# A minibinder against a Sistotremastrum DUF6593 protein

A phenylalanine on a strand of the target offers its aromatic ring to two helices of the binder. Beside it runs a loop carrying an aspartate, and further loops and a helical stretch complete the site. The target is a DUF6593 domain-containing protein from Sistotremastrum, and the binder is a 63-residue helical minibinder. All structures and binding outcomes here are computed predictions, and none comes from an assay.

Target sequence: MSTITPTCLIFLEDNPSNTLIYIDSELVAGSNPLYTVKTYFSDKQVTTVVEKDGTGQIASLEWRESTSDVVHLPPLEAVSLRDWMKPSLIPFNRSVSFVDHHERKYNWKGNGPGEQLSLWTKEVTDGPIARYEPSHRWQPGKKAQLRLAPRATEIQDLVVVSFLFLEKHRRTNENSHLTRTAARGAAGAGLL

Starting binder: MSEAEELARRRKLWRILYRAVKKYVKENPDEEAVIAFASEVFNGNGFGLTDDEIKQVIANIRE

This is the structural model for those sequences.
């Protein structure tokens, strides 16, 4: 049995709130991005919009406050990030899960500080069906990428959208944790 | 205080902070200074913006 090459989605920028995403096989010739991710900032509202080449807008995220962010997945009714990506009932387990249109369950693991997200299902037991590989300064020619097993490509748009919104949340939470630690330290030193 | 009321308060805080950052960015051409100011203002109030998101806010304001 030959090994099937995973689909690699290349992120032009390692930034889930503003990037262009290409299929690896199409990156070379100045091809159109498969997904465009852009965030619009104003004093009233911040919105991240995900567009797919040939389709238009497939999702948006209204920034509210971490897991209170509002997810739009037309034609479905808007839902909070917390309600769409349900936390684990297991204590100290940061994984979250969502369902596809057929109510099949998917679990994002690696949702903590310094970790890398990977997507799992119960029927595929020997590894994740998707994983994120960030970019690194010491490897400037290697772009961040989301590697998809064939099972993940069955719901590729949902994998991409769920990744973007969860990774944005993971980074926001990670950064808020560091800020609170620094502020506590400063308060203890009498600087505030 | 309900969760909805707390979210509304946080949105008002965002509006106030965003307008302060926008004014500072428009008055100061020094990129390092505006990044530091925006980071301190937003993240000192618990919004948790990444360095890239801070740069995006600044770029958006200058356009």
């Amino acid at each position: 049995m030959s090994t099937i090459t995973p689909t690699c989605l290349i992120f032009l920028e390692d930034n889930p709130s503003n990037t262009l995403i290409y299929i690896d096989s199409e990156l070379v010739a100045g091809s159109n991005p498969l997904y465009t991710v852009k965030t619009y900032f104003s004093d009233k509202q911040v919105t991240t919009v995900v567009e797919k080449d040939g389709t238009g807008q497939i999702a948006s995220l209204e920034w509210r406050e971490s897991t209170s962010d509002v997810v739009h997945l037309p034609p479905l009714e808007a839902v909070s990030l917390r309600d769409w990506m349900k936390p684990s009932l297991i204590p100290f387990n940061r994984s979250v899960s969502f369902v596809d249109h057929h109510e099949r369950k998917y679990n994002w693991k690696g949702n903590g500080p310094g970790e890398q997200l990977s997507l799992w299902t119960k029927e595929v037991t020997d590894g994740p069906i998707a994983r994120y590989e960030p970019s690194h300064r010491w490897q400037p020619g290697k772009k961040a990428q989301l590697r998809l097993a064939p099972r993940a490509t069955e719901i590729q748009d949902l994998v991409v959208v769920s990744f973007l919104f969860l990774e944005k949340h993971r980074r926001t939470n990670e950064n808020s944790h560091l800020t609170r630690t620094a502020a506590r330290g400063a308060a203890g030193a009498g600087l505030l | 205080m309900s969760e909805a009321e707390e979210l509304a308060r946080r949105r008002k805080l965002w509006r106030i902070l965003y307008r302060a950052v926008k004014k500072y960015v428009k008055e100061n051409p020094d990129e390092e200074a505006v990044i530091a100011f925006a980071s301190e203002v937003f993240n000192g109030n618990g919004f948790g913006l990444t360095d890239d998101e801070i740069k995006q806010v600044i770029a958006n304001i200058r356009e």

Each step makes a set of swaps in the current lead, the best binder so far, beginning with the starting design.

## Helix 1 and the binder's loop

Step 1. What follows from Y to F at position 18 and L to D at position 49?

Prediction: The modelled interaction gets much weaker. In the lead, Y18 on helix 1 rests against target F41, S42 and D43. The binder's L49, in the loop before helix 3, lies against target W63 and makes a backbone hydrogen bond to target N175. The variant has no reliable placement. Putting a charge beside tryptophan may be costly, but that effect cannot be separated from losing the tyrosine hydroxyl.

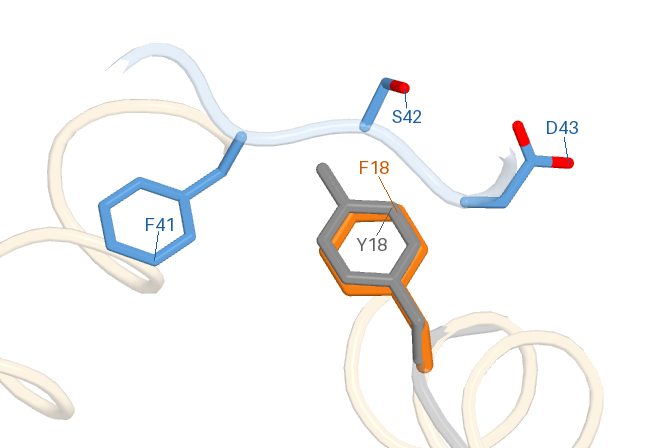
Y to F at position 18 is overlaid on the earlier pose, with the old side chain gray, the new one orange and target F41, S42 and D43 blue. Each close-up shows one of several predicted models, with close polar atoms joined by dashes; the discussion ignores those that don't recur across predictions.

Step 2. How does the binder fare with R to K at position 15 and T to E at position 50?

Prediction: This pair is expected to reduce affinity greatly. Binder R15 originally meets target D43, and binder T50 meets target R171. Lysine keeps the positive charge, and glutamate might seem a good partner for arginine, yet no dependable complex emerges. The contacts do not explain why.

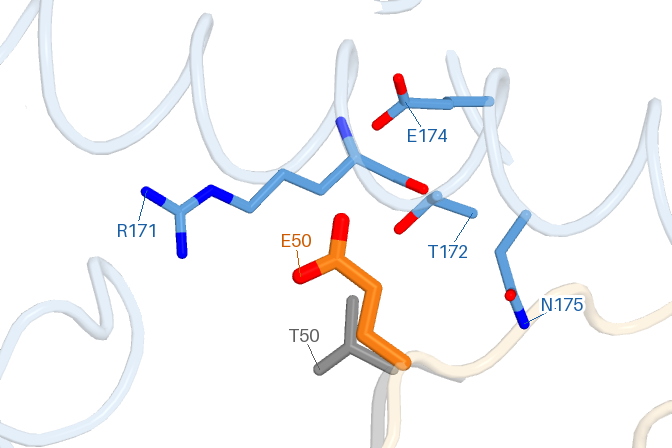
T to E at position 50 is overlaid on the earlier pose near target R171, T172, E174 and N175.

Step 3. What about R to K at position 19, N to S at position 43 and F to L at position 47?

Prediction: A far weaker modelled interaction results. The lead's R19 forms a salt bridge with target D43. Binder N43 grazes target N175 and T179, while binder F47 grazes target T172 and S176. Each new side chain is shorter and may reach less well, though the variant's position is too uncertain to tell.

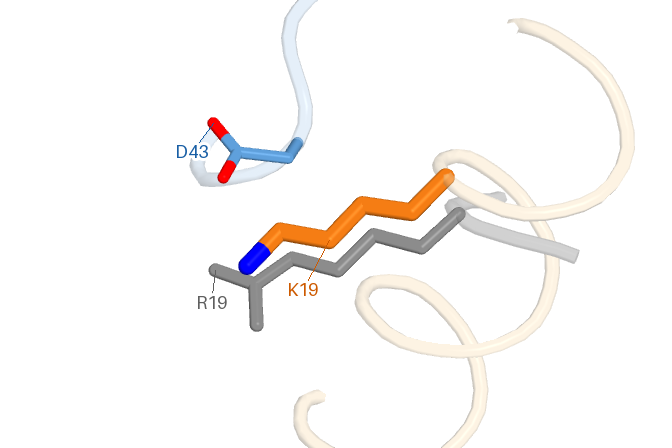
R to K at position 19 is shown with target D43.

Step 4. What if R to K at position 19 comes with G to T at position 48?

Prediction: The modelled interaction gets weaker. Binder K19 still touches target D43, but the salt bridge is gone. Binder G48 only brushes the target's helical stretch, whereas T48 rests on target S176 and makes a backbone hydrogen bond to target N175. The binder also shifts, and its E53 loses a hydrogen bond to target S17. The new loop contacts apparently fail to offset these losses.

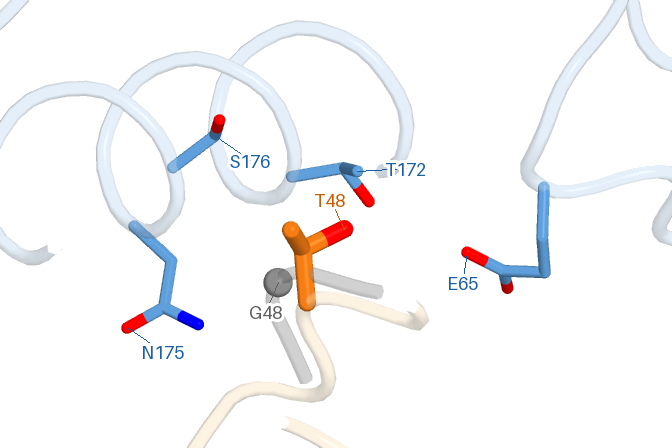
G to T at position 48 is shown with target E65, T172, N175 and S176.

Step 5. What comes of G to Q at position 46 and L to V at position 49?

Prediction: Expected affinity falls steeply. In the lead, G46 lightly touches target S176 and L49 leans on target W63. The variant cannot be placed with confidence. Glutamine may restrict the loop's shape, or the shorter valine may fall short of the tryptophan.

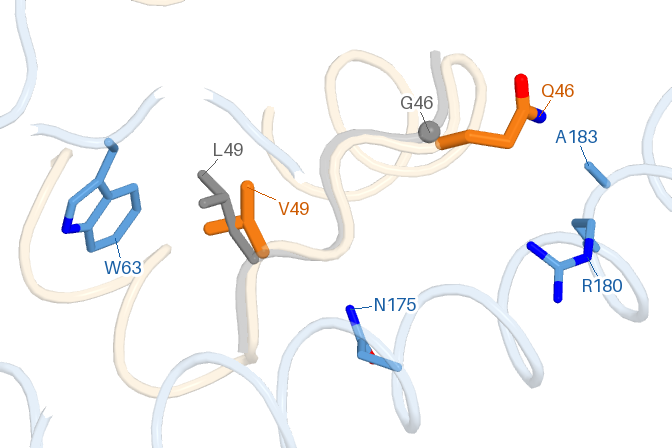
L to V at position 49 and G to Q at position 46 appear with target W63, N175, R180 and A183.

## The contact faces of helices 1 and 3

Step 6. What do Y to F at position 18 and D to H at position 52 do together?

Prediction: They make the modelled interaction much weaker. The swaps take the hydroxyl from the ring beside target F41, S42 and D43, and replace a small acid against target N15 with a bulkier ring. No trustworthy arrangement remains, and either change could contribute.

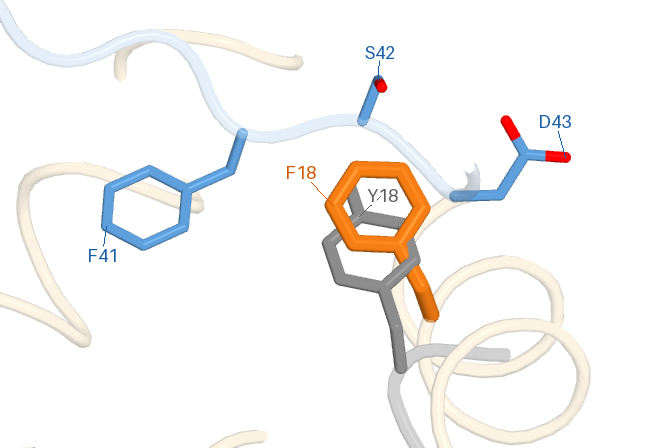
Y to F at position 18 is shown beside target F41, S42 and D43.

Step 7. How do R to Q at position 10 and F to M at position 47 compare with the lead?

Prediction: They are expected to reduce affinity. Binder R10 forms a salt bridge with target E65, which the neutral Q10 merely touches. Binder M47 gives up the phenylalanine's light contact with target T172 and S176, and the binder moves. Losing the charge pair is a plausible cause, although it is not tested alone.

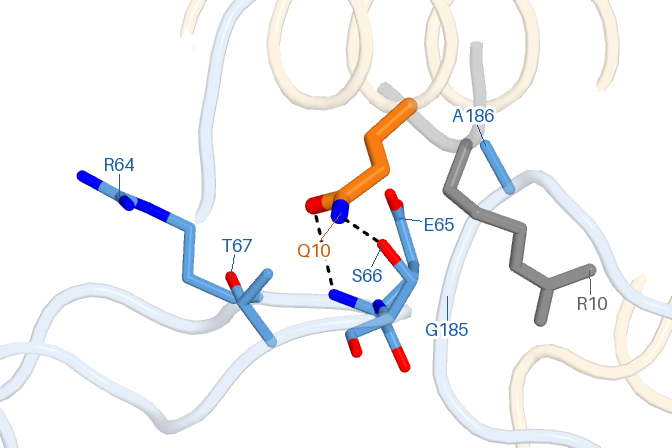
R to Q at position 10 is shown with target residues including R64, E65, S66 and T67.

Step 8. What happens with Y to Q at position 18 and D to E at position 52?

Prediction: The modelled interaction weakens sharply. Glutamine removes the broad ring that lies against target F41, S42 and D43, while glutamate lengthens the acid next to target N15. Poorer packing is a reasonable guess, but the new contacts cannot be read reliably.

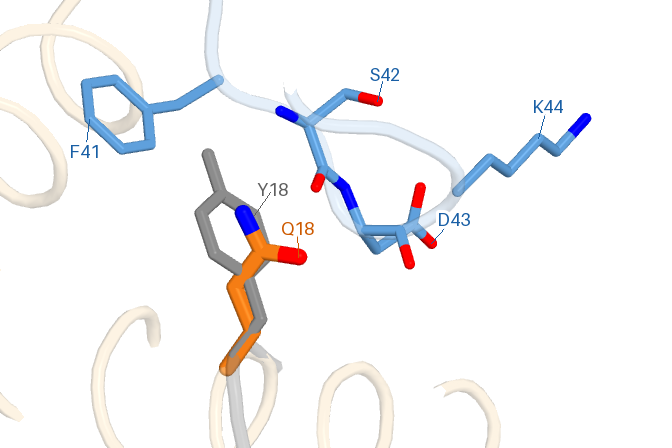
Y to Q at position 18 is overlaid on the earlier pose beside target F41, S42, D43 and K44.

Step 9. What is the effect of W to Q at position 14 and L to V at position 49?

Prediction: A large drop in affinity is expected. Binder W14 hydrogen-bonds to the backbone of target S42 and sits against target V46, while binder L49 meets target W63. Both swaps shrink the nonpolar surface on offer, which may be why the variant finds no convincing fit.

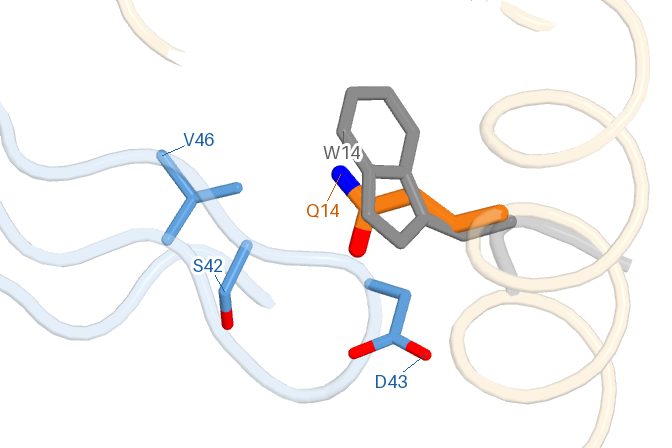
W to Q at position 14 is overlaid on the earlier pose near target S42, D43 and V46.

Step 10. What about R to E at position 10, F to Y at position 47 and E to L at position 53?

Prediction: The modelled interaction becomes far weaker. The binder's placement is uncertain, so any explanation rests on the old contacts. Binder E10 would face a like charge in target E65, and binder L53 cannot make glutamate's hydrogen bond to target S17. Binder Y47 adds a hydroxyl near target T172 and S176, with unknown effect.

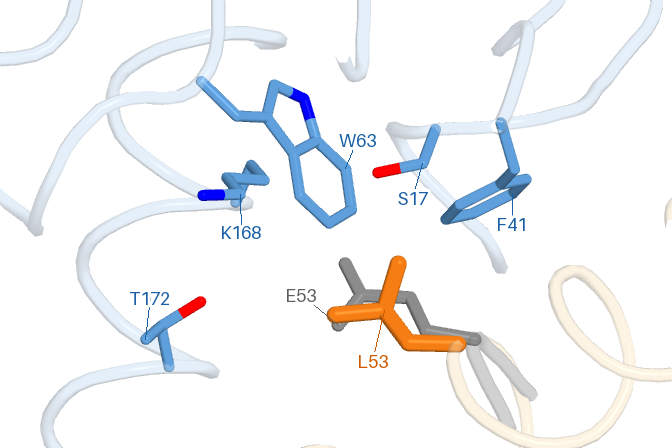
E to L at position 53 is overlaid on the earlier pose among target S17, F41, W63, K168 and T172.

## Around target F41, D43 and S176

Step 11. What follows from K to E at position 12, G to H at position 48 and V to L at position 57?

Prediction: The modelled interaction gets stronger, and all three swaps enter the current lead. Where glycine only skims the surface, binder H48 rests on target S176 and hydrogen-bonds to it. Binder L57 keeps valine's contact with target F41, perhaps fitting the ring better. Position 12 has no lasting target contact before or after, and binder E53 loses its hydrogen bond to target S17. No single swap can be credited.

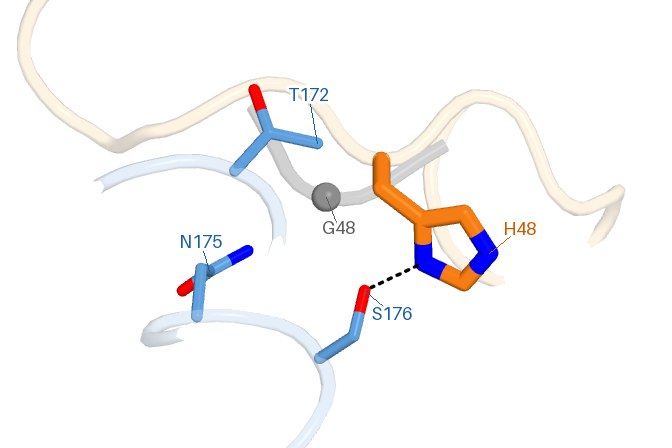
G to H at position 48 is shown with target T172, N175 and S176.

Step 12. What comes of Y to F at position 18, H to G at position 48 and L to V at position 57?

Prediction: These swaps are expected to reduce affinity, so the lead stays. Binder F18 keeps tyrosine's contacts with target F41, S42 and D43, and binder V57 still meets target F41. Binder G48 loses the hydrogen bond and close fit to target S176. The binder shifts, and its E53 regains the bond to target S17. Looser loop packing may contribute, though the other swaps could matter too.

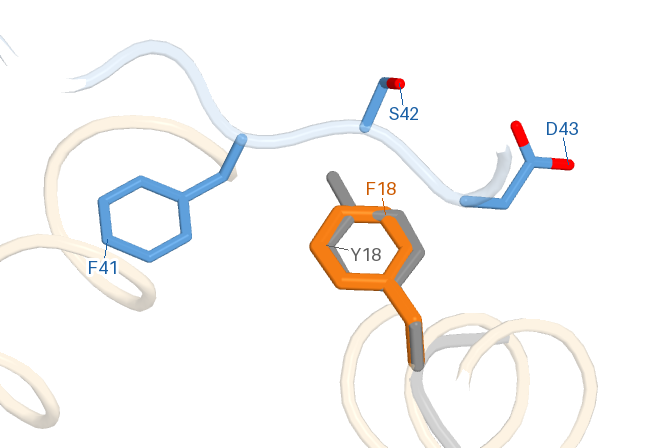
Y to F at position 18 appears with target F41, S42 and D43, with the old binder overlaid on the new pose.

Step 13. How does the lead fare with E to D at position 53 and N to S at position 60?

Prediction: The pair is expected to enhance affinity, and both swaps carry forward. Binder D53 lies against target W63 as glutamate does, and binder S60, like the lead's asparagine, only grazes target F41. Elsewhere, binder L49 regains contact with target W63, while binder H48 loses its hydrogen bond to target S176. Shorter side chains may let the surfaces settle together, but the contacts at the swapped positions do not explain the gain.

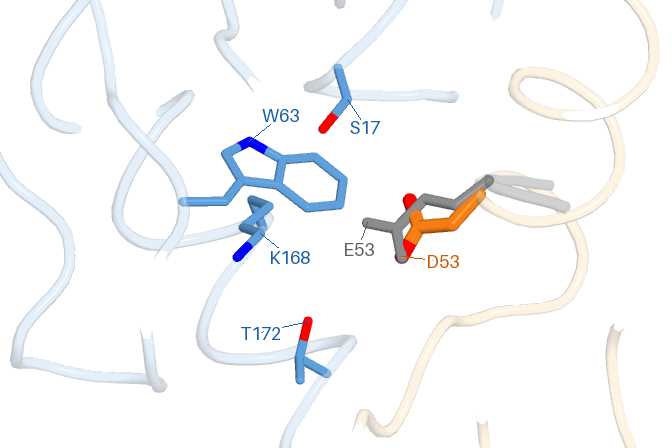
E to D at position 53 is shown with target S17, W63, K168 and T172.

Step 14. What happens with Y to S at position 18, R to Q at position 19 and Q to D at position 56?

Prediction: The modelled interaction is much weaker. The swaps remove the ring against target S42 and D43 and the charge that pairs with that aspartate. They also replace binder Q56, which hydrogen-bonds to target N15 and touches target N18 and F41, with a shorter acid. Disturbing both helices at once may explain why no credible complex emerges.

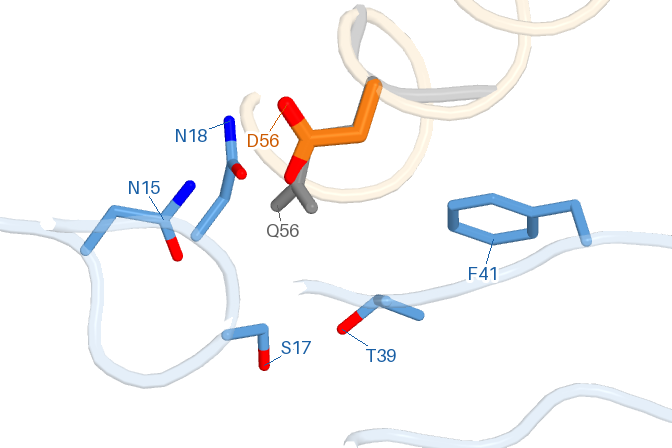
Q to D at position 56 is overlaid on the earlier pose near target N15, S17, N18, T39 and F41.

Step 15. What is the effect of R to E at position 19, G to S at position 46 and L to N at position 57?

Prediction: Together they are expected to reduce affinity greatly. Binder E19 would turn the salt bridge with target D43 into repulsion, and binder N57 would set a polar amide against target F41. The lead's G46 only brushes target E65, so serine's role is unclear. These are inferences, since the variant has no well-defined placement.

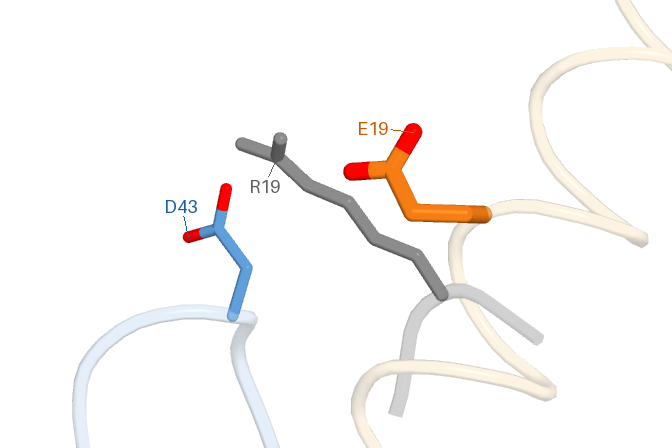
R to E at position 19 is shown with target D43.

## The whole interface

The best design is the lead from step 13, whose modelled interaction is much stronger than the starting binder's and whose interface is confidently predicted. It carries E12, H48, D53, L57 and S60.

Final binder: MSEAEELARRRELWRILYRAVKKYVKENPDEEAVIAFASEVFNGNGFHLTDDDIKQLIASIRE

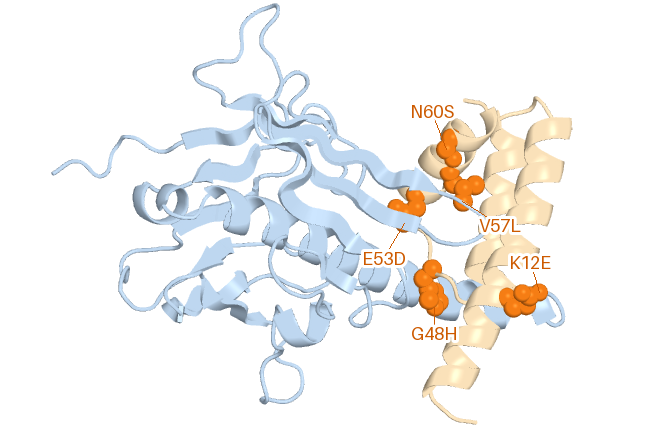
The final complex shows the target in pale blue and the binder in pale orange, with side chains that differ from the start as orange spheres.

On helix 1, the predictions favor arginines at positions 10 and 19 to pair with target E65 and D43. They also favor keeping the aromatic W14 and Y18, along with R15, around the target's aspartate loop.

In the binder's loop, the favored combination is histidine at 48 against target S176, leucine at 49 against target W63, and threonine at 50 beside target R171 and N175. On helix 3, it is a short acid at 53 beside target W63, glutamine at 56 bonding to target N15, a nonpolar leucine at 57 on target F41, and a small serine at 60.

The predictions argue against acids facing target D43 or E65, smaller replacements for the helix 1 aromatics, and polar residues at binder positions 49 or 57. Because every step combines swaps, these preferences are firmer as a set than at any single position.